User: The target is an ABC transporter ATP-binding protein from Bacillota.

Target sequence: MIELKNVGKKLAEEWVLKNVTLDIEEGGIYGFVGQNGSGKTMLFRAILGLIQLTEGECYIDGHKVDFDHLPKDVGLLLEAPASLPYLSGEQNLKLLSYLKSEITDKEISDMMNKVGLAKAKNKAYGKYSLGMKQRLGLASAFLHAPRLIILDEPTNALDSQGIEILVQLLKIYASKERIILIASHDERFLSQVTNRLFYMSKGQLTKTL

Starting minibinder: MKFKDKEEFRRILRKYNDEALKYSKKFLDAVENGDSYEKRKDLKDKKEKAQENAAEAFNEYEKQK

Predicted structure:
């Protein structure tokens, strides 16, 4: 489970995260609503150990998270581009399977189909449109059915078909044993796909529903 | 480059992936700290070189299979 204990991050003289305390014990889809600059991306980086906290601590399954102890069994759509531009979409998913745990060629092909990239599976990632890159990022995040999935602004660059794909992935992978975190400025979208909402403003959680 | 087995390949691939992650983090820190364009470019170039090495290792392993 995820525990944040008085998490803070200061950049120059500005707190970009301030007094963030949060416990997520159950599987489900958790939404983080806020405008750009509210701290959503920085919060996800904190959970993943990708920033050095100014104060507080973060734990995943009782293990403290930091750069030397990055969380395992995680799928991410957080940093773009995450895939190698010289490899095709399918090759990027195969590379990920070598890095994490083996996934069959059929499972990779099925995921390419699920994200609507079957006809482009051999096209180099560097030649993907922004929407195609986002779809491959979704594929990468879900491929291993990881226990923790983190999606930062996953609707960006997606047309209506891409959003439908995202919704279907969320439905397929929702379970009591999996935590899915989604950050978006689009509260209407989040309220339709999440079990719980957290509101962020000026680096703080302001309310939950 | 030829690999003895899958485990050697995975170790080398993970090495390059870890290098890319290291320089990606240093790049983000450099942006955060307001470091010079030249320093940020150097870190970006090192990240990209590690990514190129990973792609090359992947392609070489796939060829030998």
């Amino acid at each position: 489970m995820i525990e944040l204990k008085n998490v803070g991050k200061k950049l120059a003289e500005e707190w970009v995260l301030k007094n963030v305390t949060l416990d997520i014990e159950e599987g489900g889809i958790y939404g983080f609503v806020g405008q750009n600059g509210s701290g959503k991306t920085m919060l996800f980086r904190a959970i993943l150990g990708l920033i050095q906290l100014t104060e507080g601590e973060c734990y995943i399954d009782g293990h403290k998270v930091d750069f030397d102890h990055l969380p395992k069994d995680v799928g991410l759509l957080l940093e773009a581009p995450a895939s190698l531009p010289y490899l095709s979409g399918e090759q990027n998913l195969k590379l990920l399977s070598y890095l994490k745990s083996e996934i069959t060629d059929k499972e990779i092909s099925d995921m390419m189909n699920k994200v609507g990239l079957a006809k482009a599976k051999n096209k180099a990632y560097g030649k993907y449109s922004l929407g195609m890159k986002q779809r491959l990022g979704l594929a990468s995040a879900f491929l291993h059915a990881p226990r923790l999935i983190i999606l930062d602004e996953p609707t960006n660059a997606l047309d209506s078909q891409g959003i439908e794909i995202l919704v279907q992935l969320l439905k397929i992978y929702a379970s009591k044993e999996r935590i899915i975190l989604i950050a978006s400025h689009d509260e209407r979208f989040l309220s339709q796909v999440t079990n719980r909402l957290f509101y962020m403003s000026k680096g703080q959680l302001t309310k939950t529903l | 480059m030829k690999f003895k087995d899958k485990e050697e390949f995975r170790r080398i691939l993970r090495k390059y992936n870890d290098e890319a992650l290291k320089y990606s983090k240093k790049f983000l820190d450099a942006v955060e700290n307001g470091d010079s364009y030249e320093k940020r470019k150097d870190l970006k170039d090192k990240k990209e070189k590690a990514q190129e090495n990973a792609a090359e290792a992947f392609n070489e392993y796939e060829k030998q299979k």

Model: Every structure and every effect on binding described here comes from computation, not from experiment.

User: Does the binder bind the target better with L28->Q?

Model: No, predicted binding is about the same. On the binder's first helix, L28 has no lasting contact with the target, and glutamine only grazes the target's R45. The starting design remains the template.

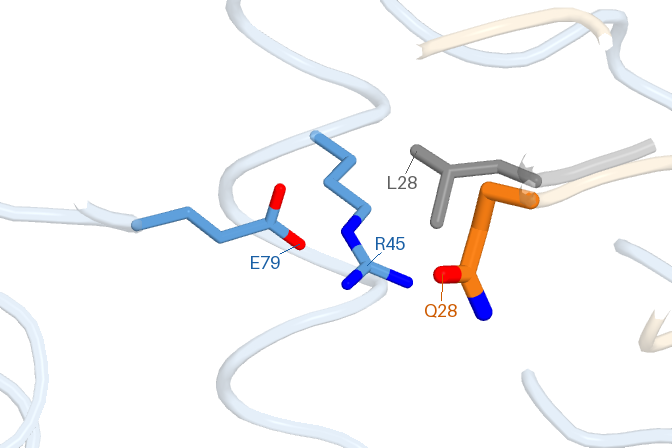
L28->Q near target R45 and E79, with the old side chain gray, the new one orange and target residues blue. Only one of the repeated predictions is pictured each time, with dashes for its possible hydrogen bonds; the text follows the consensus of the predictions, so the two can differ.

User: What is the expected binding outcome of F9->W/E32->K?

Model: Probably unchanged binding. Binder F9 rests against target Y98, a contact tryptophan does not keep. At position 32, lysine trades glutamate's contact with target L11 for a salt bridge to target E79. Gains and losses may cancel, and neither edit is kept.

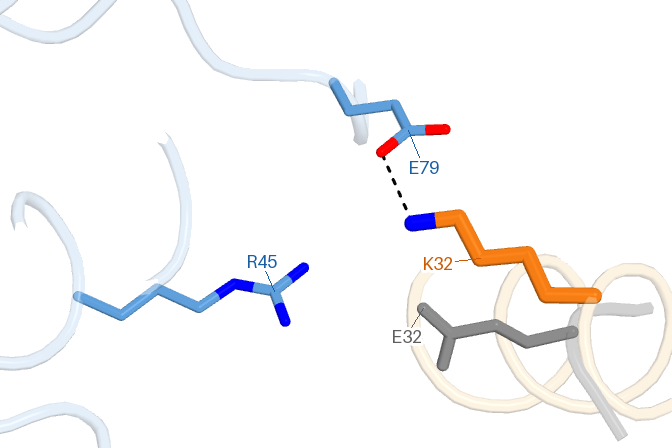
E32->K near target R45 and E79, with the old binder laid onto the new pose.

User: Would the L21->K/K65->E mutant outcompete the template for the target?

Model: Plausibly not; they look evenly matched in the predictions. Binder L21 only brushes target L70, and lysine finds no steady partner. At the binder's tip, glutamate removes K65's like-charge encounter with target K94 but also its hydrogen bond to target Y98. Binder E62 gains a salt bridge to K94, with no net benefit.

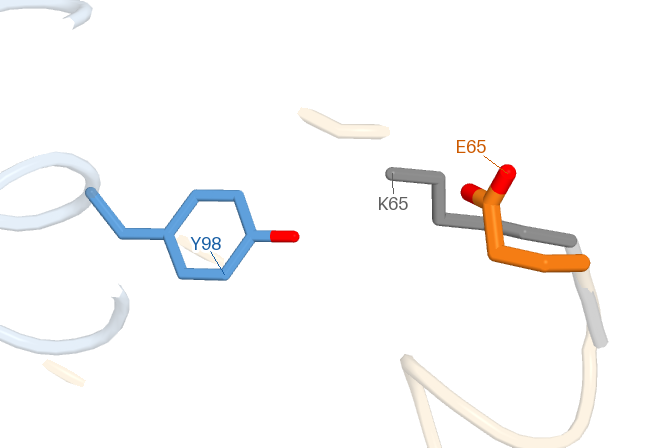
K65->E beside target Y98.

User: Is E52->K something I'd regret ordering, binding-wise?

Model: Not really; predicted binding is unchanged. On the binder's second helix, E52 skims target Y86, while lysine lies more fully against it. The closer contact is not enough to displace the template.

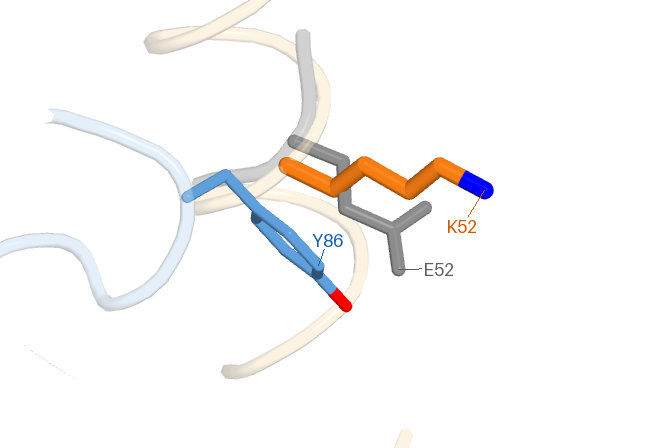
E52->K beside target Y86.

User: Comment on whether N17->Y favours or disfavours binding.

Model: It is predicted to favour binding. Binder N17, on the first helix, touches only target L99, whereas tyrosine reaches A82, L95 and L99. A broad ring probably covers this hydrophobic patch better than a small polar amide. This mutant becomes the template.

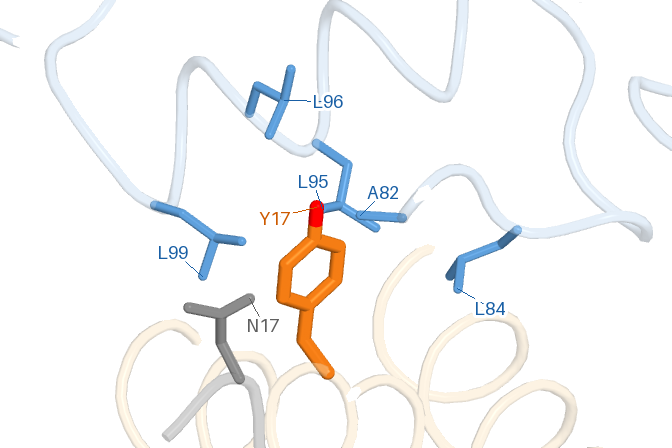
N17->Y among target A82, L84, L95, L96 and L99.

User: Does R10->K make the binder hold the target better?

Model: No, about the same in the model. Binder R10 forms a salt bridge with target E102 and a hydrogen bond to the backbone of target Y98. Lysine keeps the bridge and leans on Y98 instead, so either positive side chain seems adequate. R10 stays.

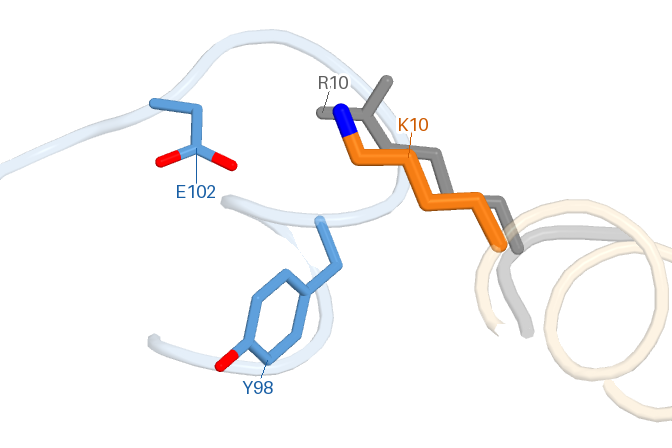
R10->K with target Y98 and E102.

User: What outcome is expected from Y17->W?

Model: Probably unchanged binding. Binder Y17 meets target A82, L95 and L99; tryptophan meets L84, L95, L96 and L99. The patch appears to accept either aromatic, with no reward for the larger ring. The template keeps tyrosine.

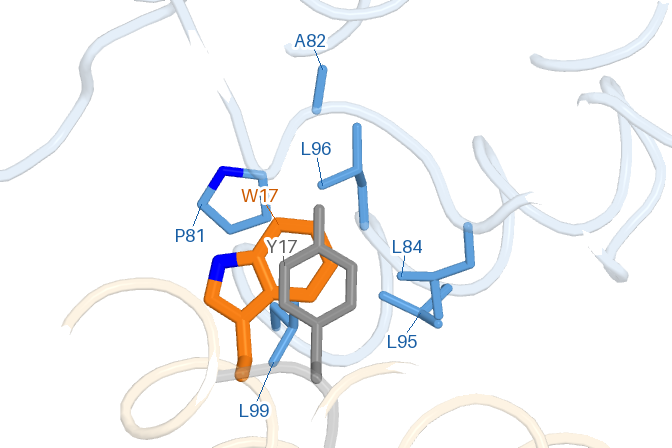
Y17->W among target A82, L84, L95, L96 and L99.

User: Would L28->Q/E52->K outcompete the template?

Model: Yes, the predictions suggest it would. Binder Q28 settles against target A80, which leucine only grazes. Binder K52 keeps glutamate's contact with target Y86 but loses its hydrogen bond. These small changes do not readily explain the gain. Each edit alone is neutral in the starting design, before Y17 is present, so neither can take the credit. Both join the template.

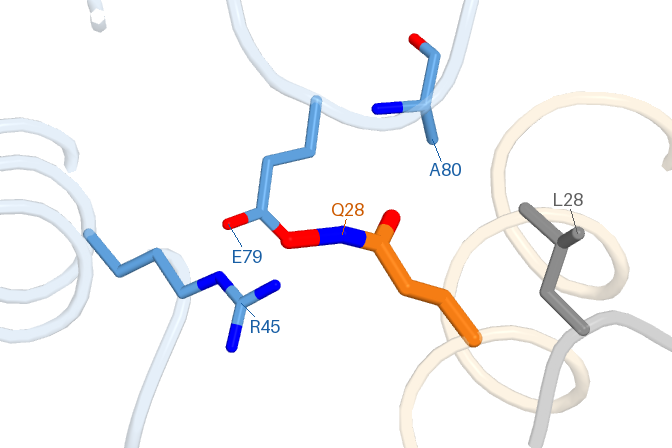
L28->Q near target R45, E79 and A80.

User: Would I regret ordering R14->Y, as far as binding goes?

Model: Probably; predicted binding gets far worse. Binder R14, on the first helix, both lies against target L99 and hydrogen-bonds to its backbone. Tyrosine preserves the contact but not the bond. Arginine's long, flexible reach may be what lets it donate that bond, so the template retains it.

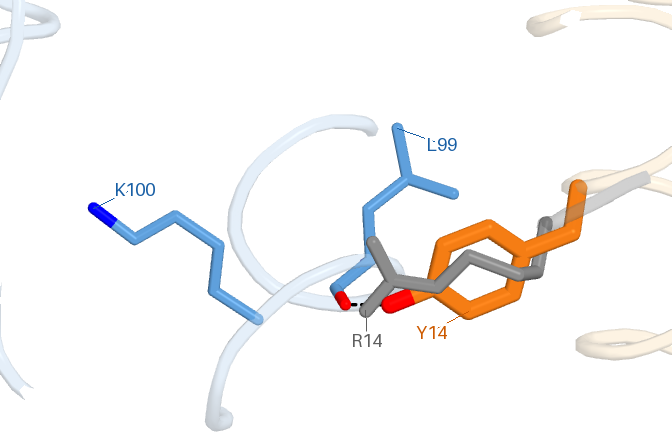
R14->Y beside target L99 and K100.

User: Does K25->Y favour or disfavour binding?

Model: It favours binding in the model. Binder K25, on the first helix, puts a positive charge near target R45. Tyrosine nestles among target R45, L50, F67, L78 and A80, and hydrogen-bonds to the A80 backbone. It likely helps by removing repulsion and filling a largely hydrophobic pocket. Binder D18 and K22 also gain contacts with target L70 and F67, respectively, though binder K52 leaves target Y86. This is the new template.

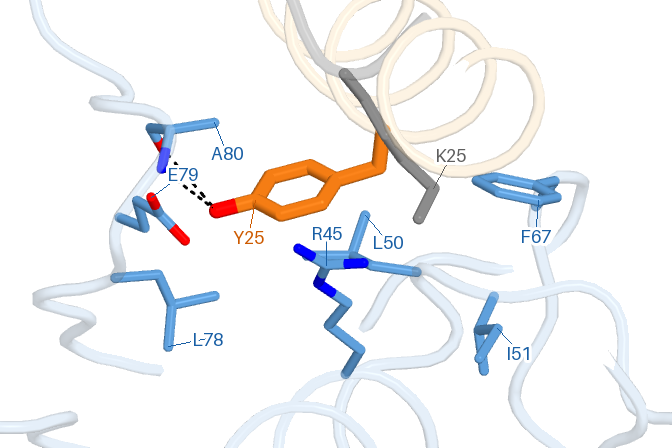
K25->Y among target R45, L50, F67, L78 and A80.

User: Is binding better with K26->L/E32->D?

Model: No, it is predicted to be about the same. At binder position 26, leucine touches target F67 just as lysine does. The shorter D32 loses E32's salt bridge with target R45 and only brushes target L11, A12 and M42. Binder D29 switches from target K9 to R45, perhaps compensating. Neither edit is carried forward.

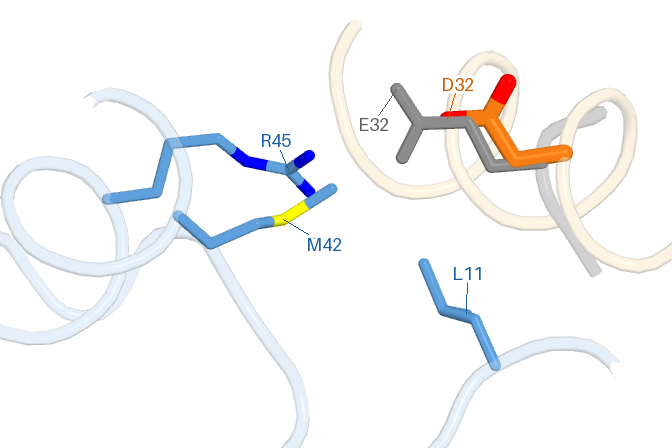
E32->D near target L11, M42 and R45.

User: What should I expect from A54->Y?

Model: Probably diminished binding, by the prediction. Binder A54, on the second helix, makes only light contact with target L84. Tyrosine reaches L84 and L95, but binder Y17 loses target L95 and L96, and binder Q51 loses L84. The new ring seems to crowd a patch that is already occupied. Alanine stays.

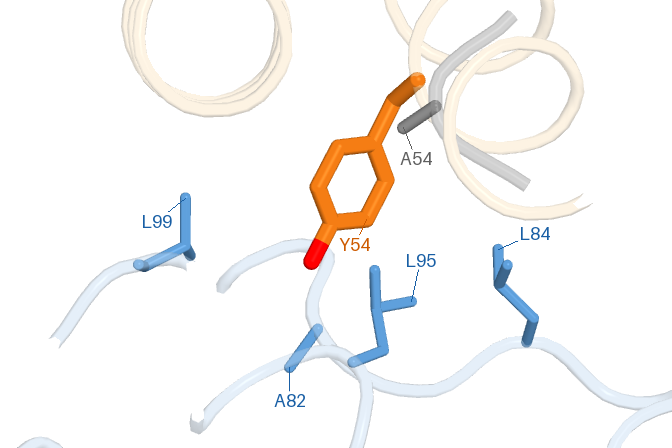
A54->Y near target A82, L84, L95 and L99.

User: Would K26->L alone outcompete the template?

Model: Plausibly not; the two are modelled as evenly matched. Leucine keeps lysine's contact with target F67 and adds target Q52, while binder K22 gains a salt bridge to target D68. Lysine's hydrocarbon stem may already supply what F67 needs. The template stands.

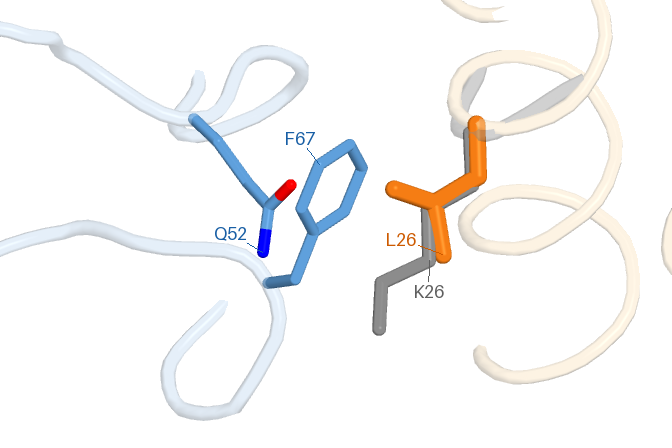
K26->L beside target Q52 and F67.

User: Is F9->Y/Q28->S an order I'd regret?

Model: Probably; computed binding gets worse. Tyrosine at binder position 9 keeps phenylalanine's contact with target Y98. In this template, binder Q28 hydrogen-bonds to target R45, and the shorter serine makes no steady contact. Binder E32 also loses its bridge to R45, although binder D29 picks one up, and binder K6 slips off Y98. The disturbance around R45 is a possible cause, but the edits cannot be separated. Both are dropped.

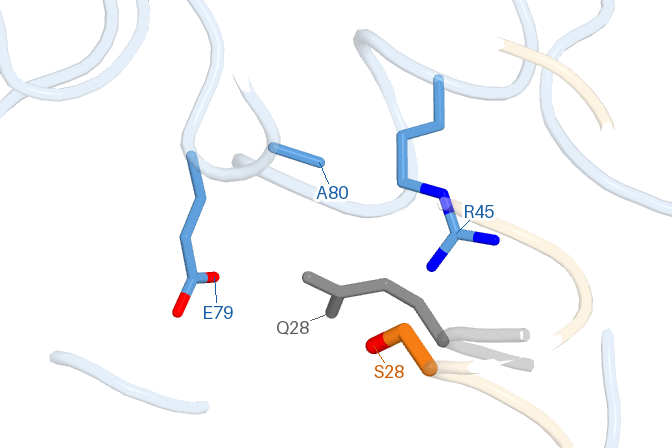
Q28->S near target R45, E79 and A80.

User: Comment on whether R14->N/L21->A favours or disfavours binding.

Model: It is expected to disfavour binding. Asparagine at binder position 14 still touches target L99 but lacks arginine's bond to its backbone. Alanine gives up binder L21's light contacts with target L50, L70 and A82. The missing bond echoes R14->Y, though L21->A may contribute too. The template is unchanged.

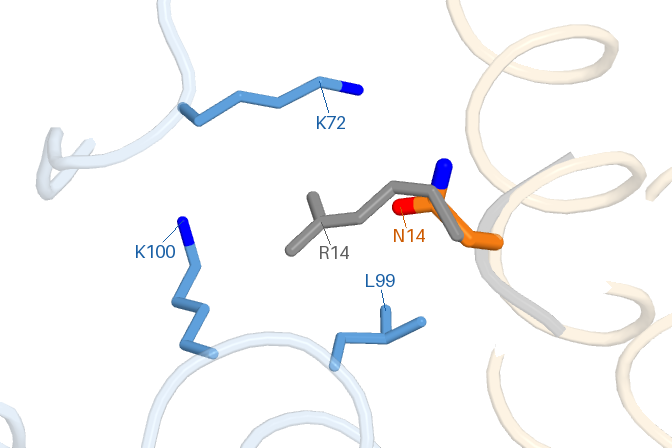
R14->N near target K72, L99 and K100.

User: Which design comes out best, and what does this target want from a binder?

Model: The best carries N17->Y/K25->Y/L28->Q/E52->K. It is predicted to bind far better than the starting design, with a confidently modelled interface.

Final sequence: MKFKDKEEFRRILRKYYDEALKYSYKFQDAVENGDSYEKRKDLKDKKEKAQKNAAEAFNEYEKQK

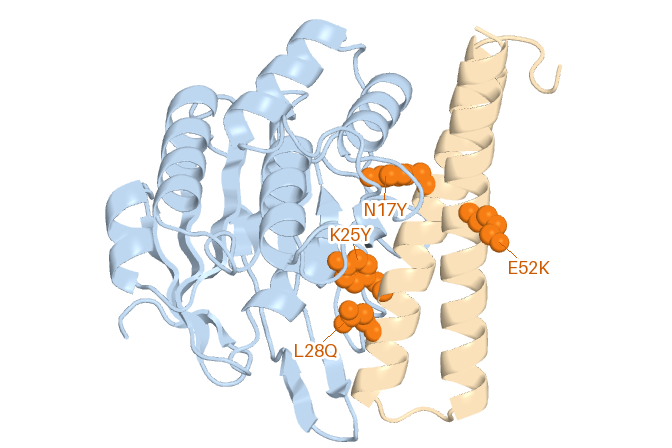
The whole final complex, with the target pale blue, the binder pale orange and side chains that differ from the start as orange spheres.

The predictions favour aromatic residues at two sites on the binder's first helix. Position 17 takes tyrosine or tryptophan over the target's leucine patch around L95, L96 and L99. Position 25 prefers tyrosine to lysine, filling the pocket by target R45, L50, F67 and L78 and bonding to the A80 backbone.

They also favour arginine at binder position 14, bonded to the target's L99 backbone, and accept arginine or lysine at position 10, opposite target E102. Binder Q28 and E32 give target R45 polar partners, although the benefit of Q28 appears only together with K52. Binder F9, F58, Y61 and E62 surround target Y98, and F58 also spans target L87, Q91, K94 and L95. Of these four, only F9 is varied, so the others' importance is inferred from contacts alone.

The changes to avoid, going by the predictions, are replacing binder R14 with a side chain that loses its backbone bond, putting a bulky ring at position 54, and combining Y9 with S28. Extra contacts seem to help where they cover open hydrophobic surface without displacing what is already there.